Q: The target is an archaeal reactive intermediate/imine deaminase: MLSLGVDMGRKLKIDTGEPKLGPYTPGINVKDHIWLSGQIDIESGDDIESQTIGTLAKIDDLLAAANSSKGDLVKVTILMVDIGFYTKVNEIYSEWLGDTIPPARAAYEVSKLPGGALIEIVCEAFRNSGEYRTDLPAELEEALV

The starting minibinder is: MRRVRLNGFFPYEESVDLDDLEDEFVKELVRKDPDYMGISHKGKIYIILYKEGRFKVFIFEKE

Where do they meet?

A: Binder residues 35 to 40 pair, backbone to backbone, with the target strand carrying Lys13 and Asp15. The binder's sheet also covers target helices around Ala64 and Leu140. All structures and outcomes here are computed predictions, not laboratory measurements.

Q: The first round changes binder glutamate 24 to proline, tyrosine 36 to isoleucine, isoleucine 47 to glutamine and phenylalanine 60 to leucine. True or false: this outperforms the start.

A: True, as predicted, so it becomes the incumbent, the design that further changes build on. Gln47 gives up target Leu140 but hydrogen-bonds to the target's Ala64 backbone. The binder shifts, and its His41 bonds to the backbone of target Thr16. These bonds may outweigh contact lost at binder positions 36 and 60, though no single change can be credited.

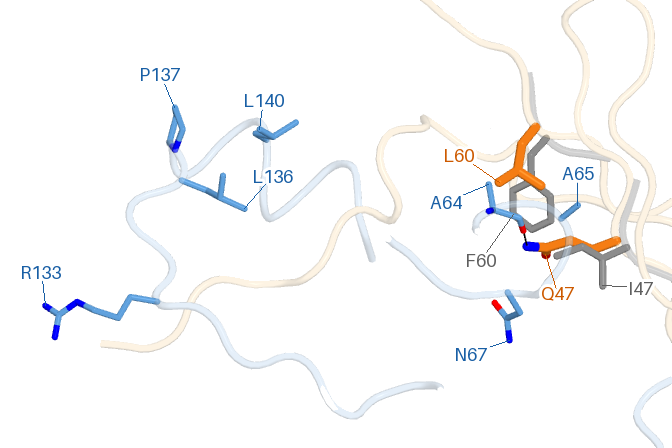
Isoleucine 47 to glutamine and phenylalanine 60 to leucine, old side chains gray and new orange, with target residues including Ala64 and Leu140 blue. Here and below, any dashes link polar atoms that lie close in one sampled model; a bond that most other predictions lack is treated as absent in the text.

Q: Is the incumbent improved by phenylalanine 9 to asparagine and phenylalanine 25 to glutamate?

A: It appears not; predicted binding is similar, and the incumbent stays. Ring contacts with target Asp61, Ala64 and Gly17 vanish, perhaps offset by a new backbone hydrogen bond from binder Gly8 to target Asn67.

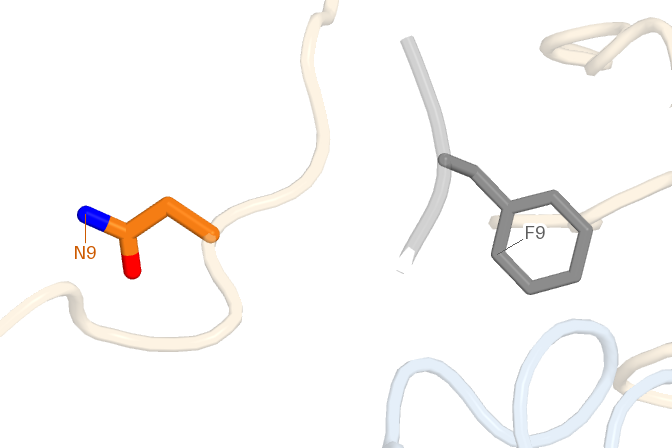
Phenylalanine 9 to asparagine, with the old binder overlaid on the new pose.

Q: What do isoleucine 36 to glutamine and histidine 41 to methionine do?

A: They impair predicted binding. Gln36 gains a hydrogen bond to the target's Asp15 backbone, but methionine cannot reproduce histidine's bond to target Thr16, which may matter more.

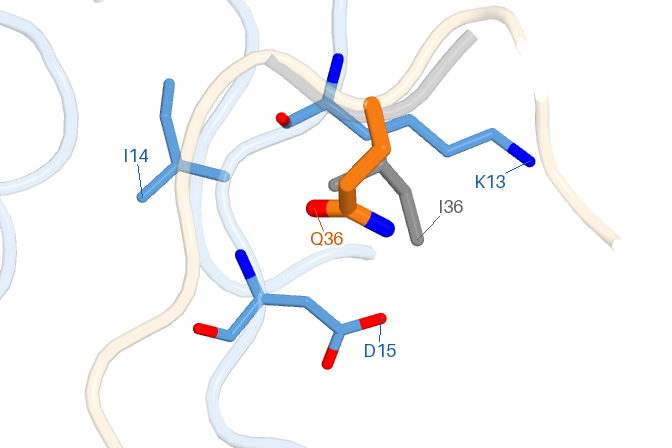
Isoleucine 36 to glutamine, beside target Lys13, Ile14 and Asp15.

Q: Gain, loss or neutral: arginine 5 to histidine, leucine 6 to isoleucine, leucine 29 to threonine and aspartate 33 to lysine?

A: A predicted loss, despite new contacts with target Asn67 and Leu140. Position 33 trades its salt bridge with target Lys13 for one with Asp15, and now lies near target Lys20, where repulsion may contribute.

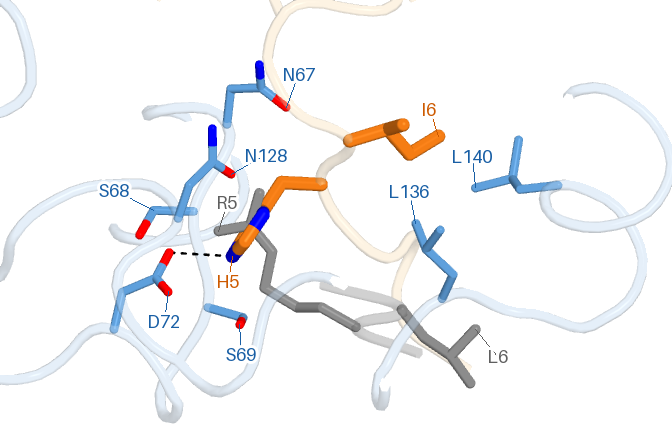
Arginine 5 to histidine and leucine 6 to isoleucine, near target Asn67, Ser69 and Leu140.

Q: True or false: arginine 3 to glutamate, asparagine 7 to arginine, aspartate 33 to valine and leucine 49 to alanine would beat the incumbent.

A: False, they are predicted to tie, so the incumbent stays. Val33 still touches target Lys13 without the salt bridge, and Glu3 lets go of target residues 132 to 134. Neither lost interaction seems essential.

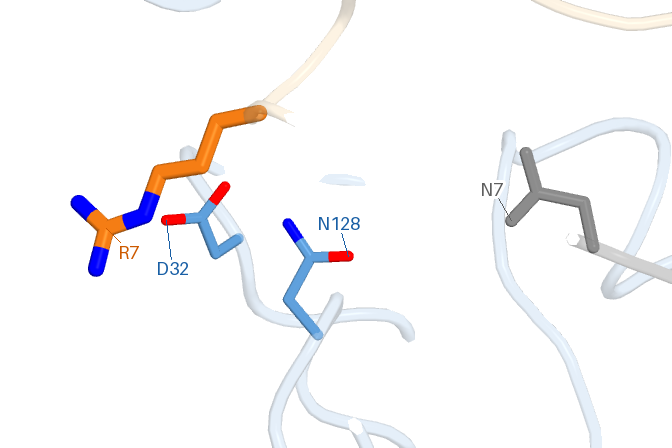
Asparagine 7 to arginine, with target Asp32 and Asn128.

Q: Is the binder improved by isoleucine 36 to leucine and isoleucine 48 to tyrosine?

A: It appears not; predicted binding worsens greatly. The variant cannot be placed reliably, so contacts offer no explanation. Ile48 has no lasting hold on the target, so tyrosine might instead disturb the binder's fold.

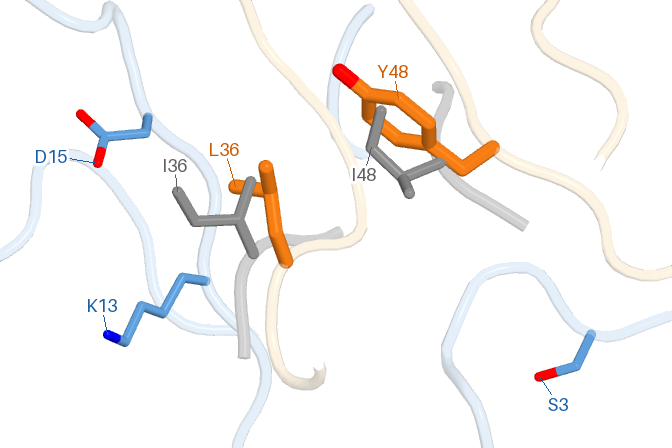
Isoleucine 36 to leucine and isoleucine 48 to tyrosine, with target Ser3, Lys13 and Asp15.

Q: Explain what arginine 3 to threonine and glutamate 13 to aspartate do.

A: They leave expected binding about unchanged and are not kept. Binder position 13 stays off the target, while Thr3 loses the hydrogen bond to the target's Arg133 backbone, which again looks dispensable.

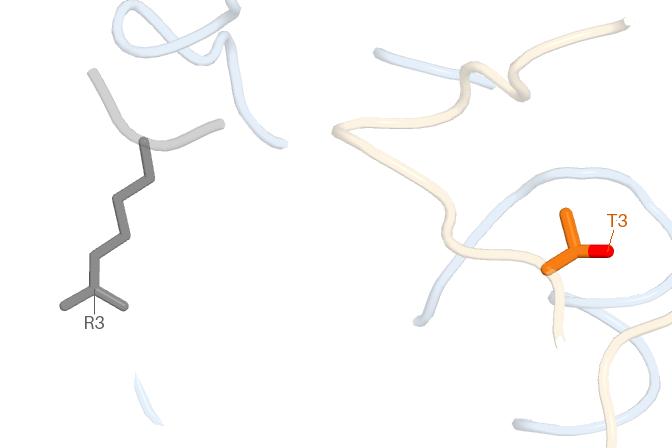
Arginine 3 to threonine, with the old binder overlaid on the new pose.

Q: How would you label methionine 1 to leucine with isoleucine 39 to phenylalanine?

A: A modelled loss. Phe39 leans on target Asp15, but binder Ser40 leaves target Asp61 and binder His41 loses its bond to target Thr16. The ring may unsettle its strand neighbours.

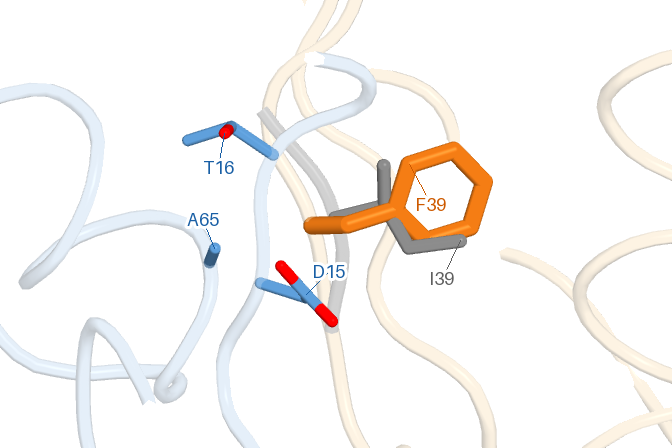
Isoleucine 39 to phenylalanine, beside target Asp15, Thr16 and Ala65.

Q: True or false: arginine 3 to tryptophan, aspartate 35 to valine, isoleucine 45 to histidine and tyrosine 50 to methionine would outperform the incumbent.

A: False, predicted binding is far weaker. Ile45 spans target Asp61, Ala64 and Ala65, whereas His45 reaches only Ala64, suggesting a polar ring suits this patch poorly. Val35 also forfeits a salt bridge with target Arg10, so the blame is uncertain.

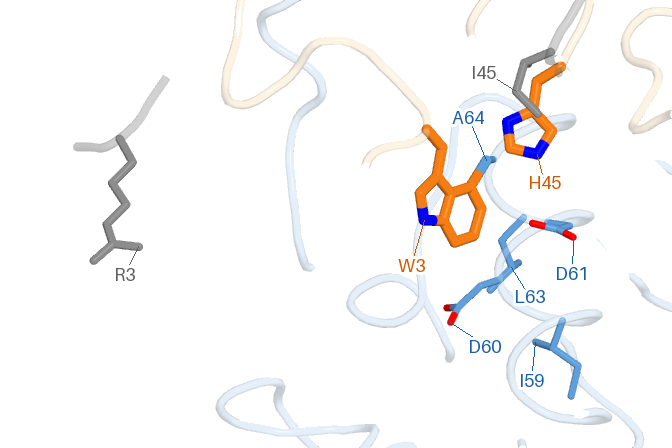
Arginine 3 to tryptophan and isoleucine 45 to histidine, near target Asp61 and Ala64.

Q: Do phenylalanine 9 to tyrosine and aspartate 35 to isoleucine help?

A: It appears not; computed binding hardly moves, and the incumbent stays. Tyr9 leaves target Asp61 and Ala64. Ile35 loses the bridge to target Arg10 but keeps its backbone bond to target Lys13, so that bridge alone probably does not explain the previous round.

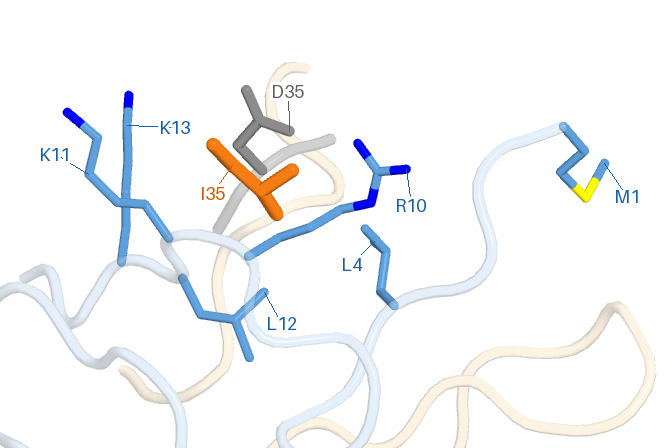
Aspartate 35 to isoleucine, near target Arg10 and Lys13.

Q: What do serine 40 to alanine and leucine 49 to phenylalanine do?

A: They enhance predicted binding, giving a new incumbent. Like serine, Ala40 bonds to the target's Asp15 backbone and touches its Asp61. Position 49 merely grazes the target's N-terminus before and after. The binder repositions, but these contacts do not explain the gain.

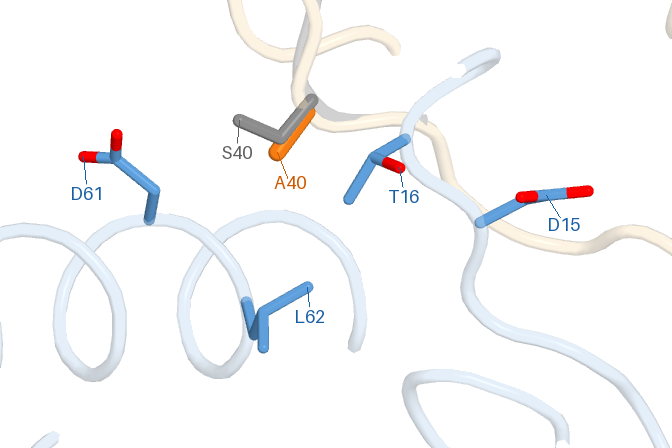
Serine 40 to alanine, beside target Asp15, Asp61 and Leu62.

Q: Gain, loss or neutral: leucine 6 to methionine and methionine 37 to isoleucine?

A: Neutral in the prediction, and not kept. Met6 sits off the target. Ile37 swaps target Ala66 for Leu2 while retaining Leu12, Ile14 and Asn29, so either hydrophobic side chain seems to fit.

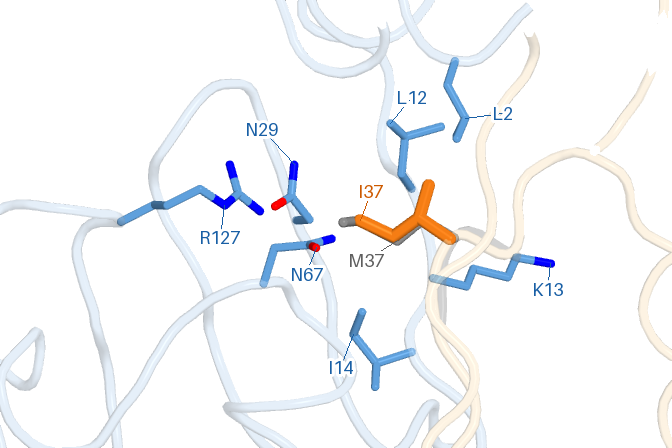
Methionine 37 to isoleucine, among target Leu12, Ile14 and Asn29.

Q: True or false: alanine 40 to histidine with lysine 62 to tyrosine would bind better.

A: False, it is predicted to bind far worse. Tyr62 touches target Asp61 but cannot replace lysine's salt bridge. His40 keeps its backbone bond, yet may crowd that same aspartate. Either change could be responsible.

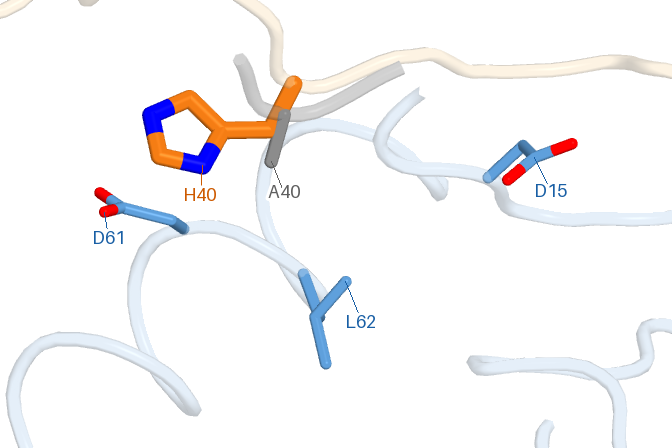
Alanine 40 to histidine, beside target Asp15, Asp61 and Leu62.

Q: Is the binder improved by proline 34 to tyrosine and isoleucine 39 to arginine?

A: It appears not; modelled binding falls sharply, although Arg39 adds a salt bridge with target Asp15. Tyr34 only brushes target Arg10, and binder Phe25 leaves target Gly17. Extra bulk at 39, or a loop loosened by losing proline, may outweigh the charge pair.

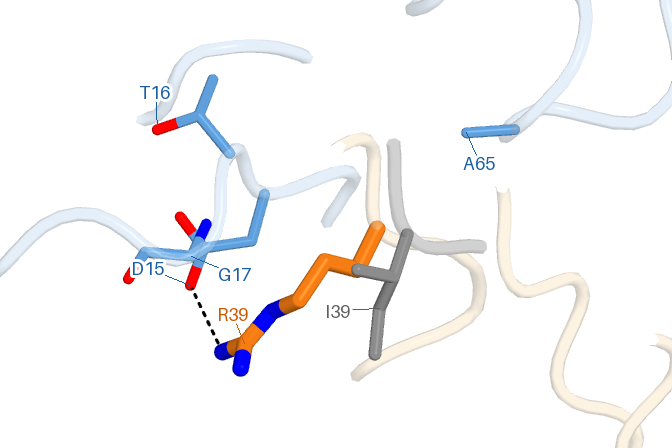
Isoleucine 39 to arginine, near target Asp15, Thr16 and Gly17.

Q: Explain what valine 4 to proline and phenylalanine 10 to tyrosine do.

A: They enhance predicted binding, and this becomes the incumbent. Pro4 relinquishes target Leu140, and position 10 stays out of contact. The benefit looks indirect: as the binder resettles, its Tyr12 meets target Pro137, its Ser15 hydrogen-bonds to target Glu139, and its Gln47 moves from target Asn67 to Leu140.

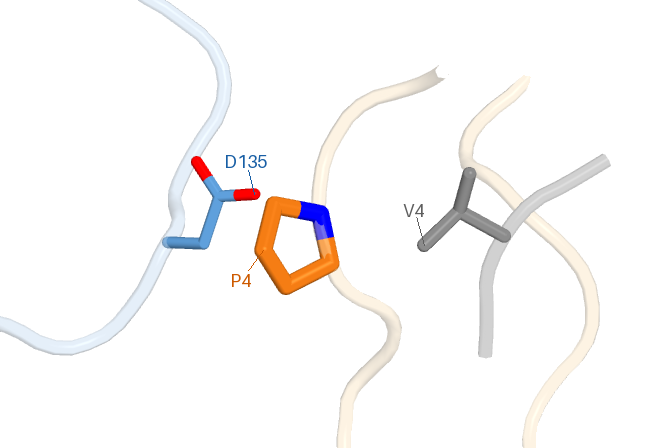
Valine 4 to proline, near target Asp135.

Q: How would you label proline 4 to isoleucine, leucine 29 to histidine, isoleucine 39 to tyrosine and phenylalanine 58 to aspartate?

A: A large predicted loss. Asp58 abandons the ring's contacts with target Pro137, Glu139 and Leu140, a greasy, acidic patch likely to disfavor aspartate. The previous round's gains there also disappear, while Tyr39 still touches target Asp15 and Thr16. No one change is isolated.

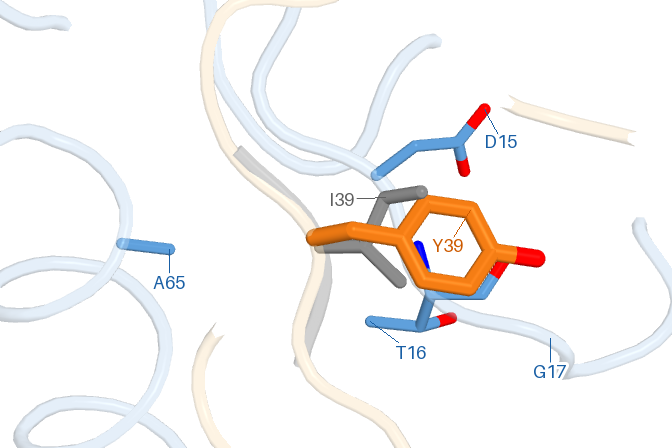
Isoleucine 39 to tyrosine, near target Asp15 and Thr16.

Q: Which design is best overall?

A: The one combining rounds one, eleven and fifteen, predicted to bind far better than the start, with a confidently modelled interface: MRRPRLNGFYPYEESVDLDDLEDPFVKELVRKDPDIMGIAHKGKIYQIFYKEGRFKVFILEKE

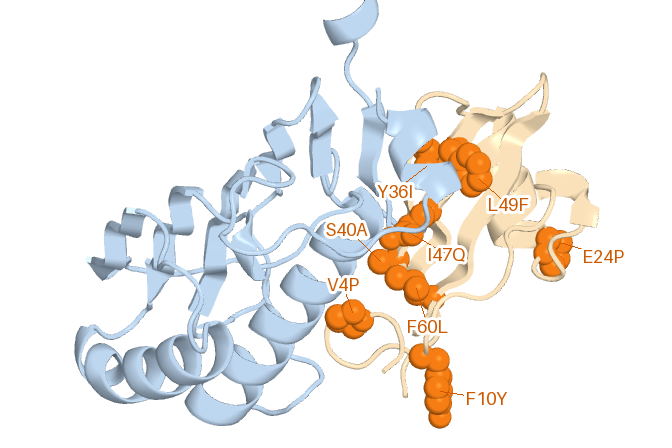
The final complex, target pale blue and binder pale orange, with side chains differing from the start as orange spheres.

Q: What does this target want from a binder?

A: The predictions favor backbone pairing with target Lys13 and Asp15, supported in the binder by methionine or isoleucine at 37, isoleucine at 39, a small residue at 40 and a hydrogen-bonding histidine at 41. Against the target helix bearing Asp61 and Ala64, they favor the binder's aliphatic Ile45, polar Gln47 and positive Lys62. Around target Pro137 and Leu140, they favor aromatic rings at binder positions 12, 49 and 58.

They disfavor larger side chains at binder positions 39 and 40, lysine at 33, histidine at 45, tyrosine at 48 and aspartate at 58, although each warning comes from changes made in combination.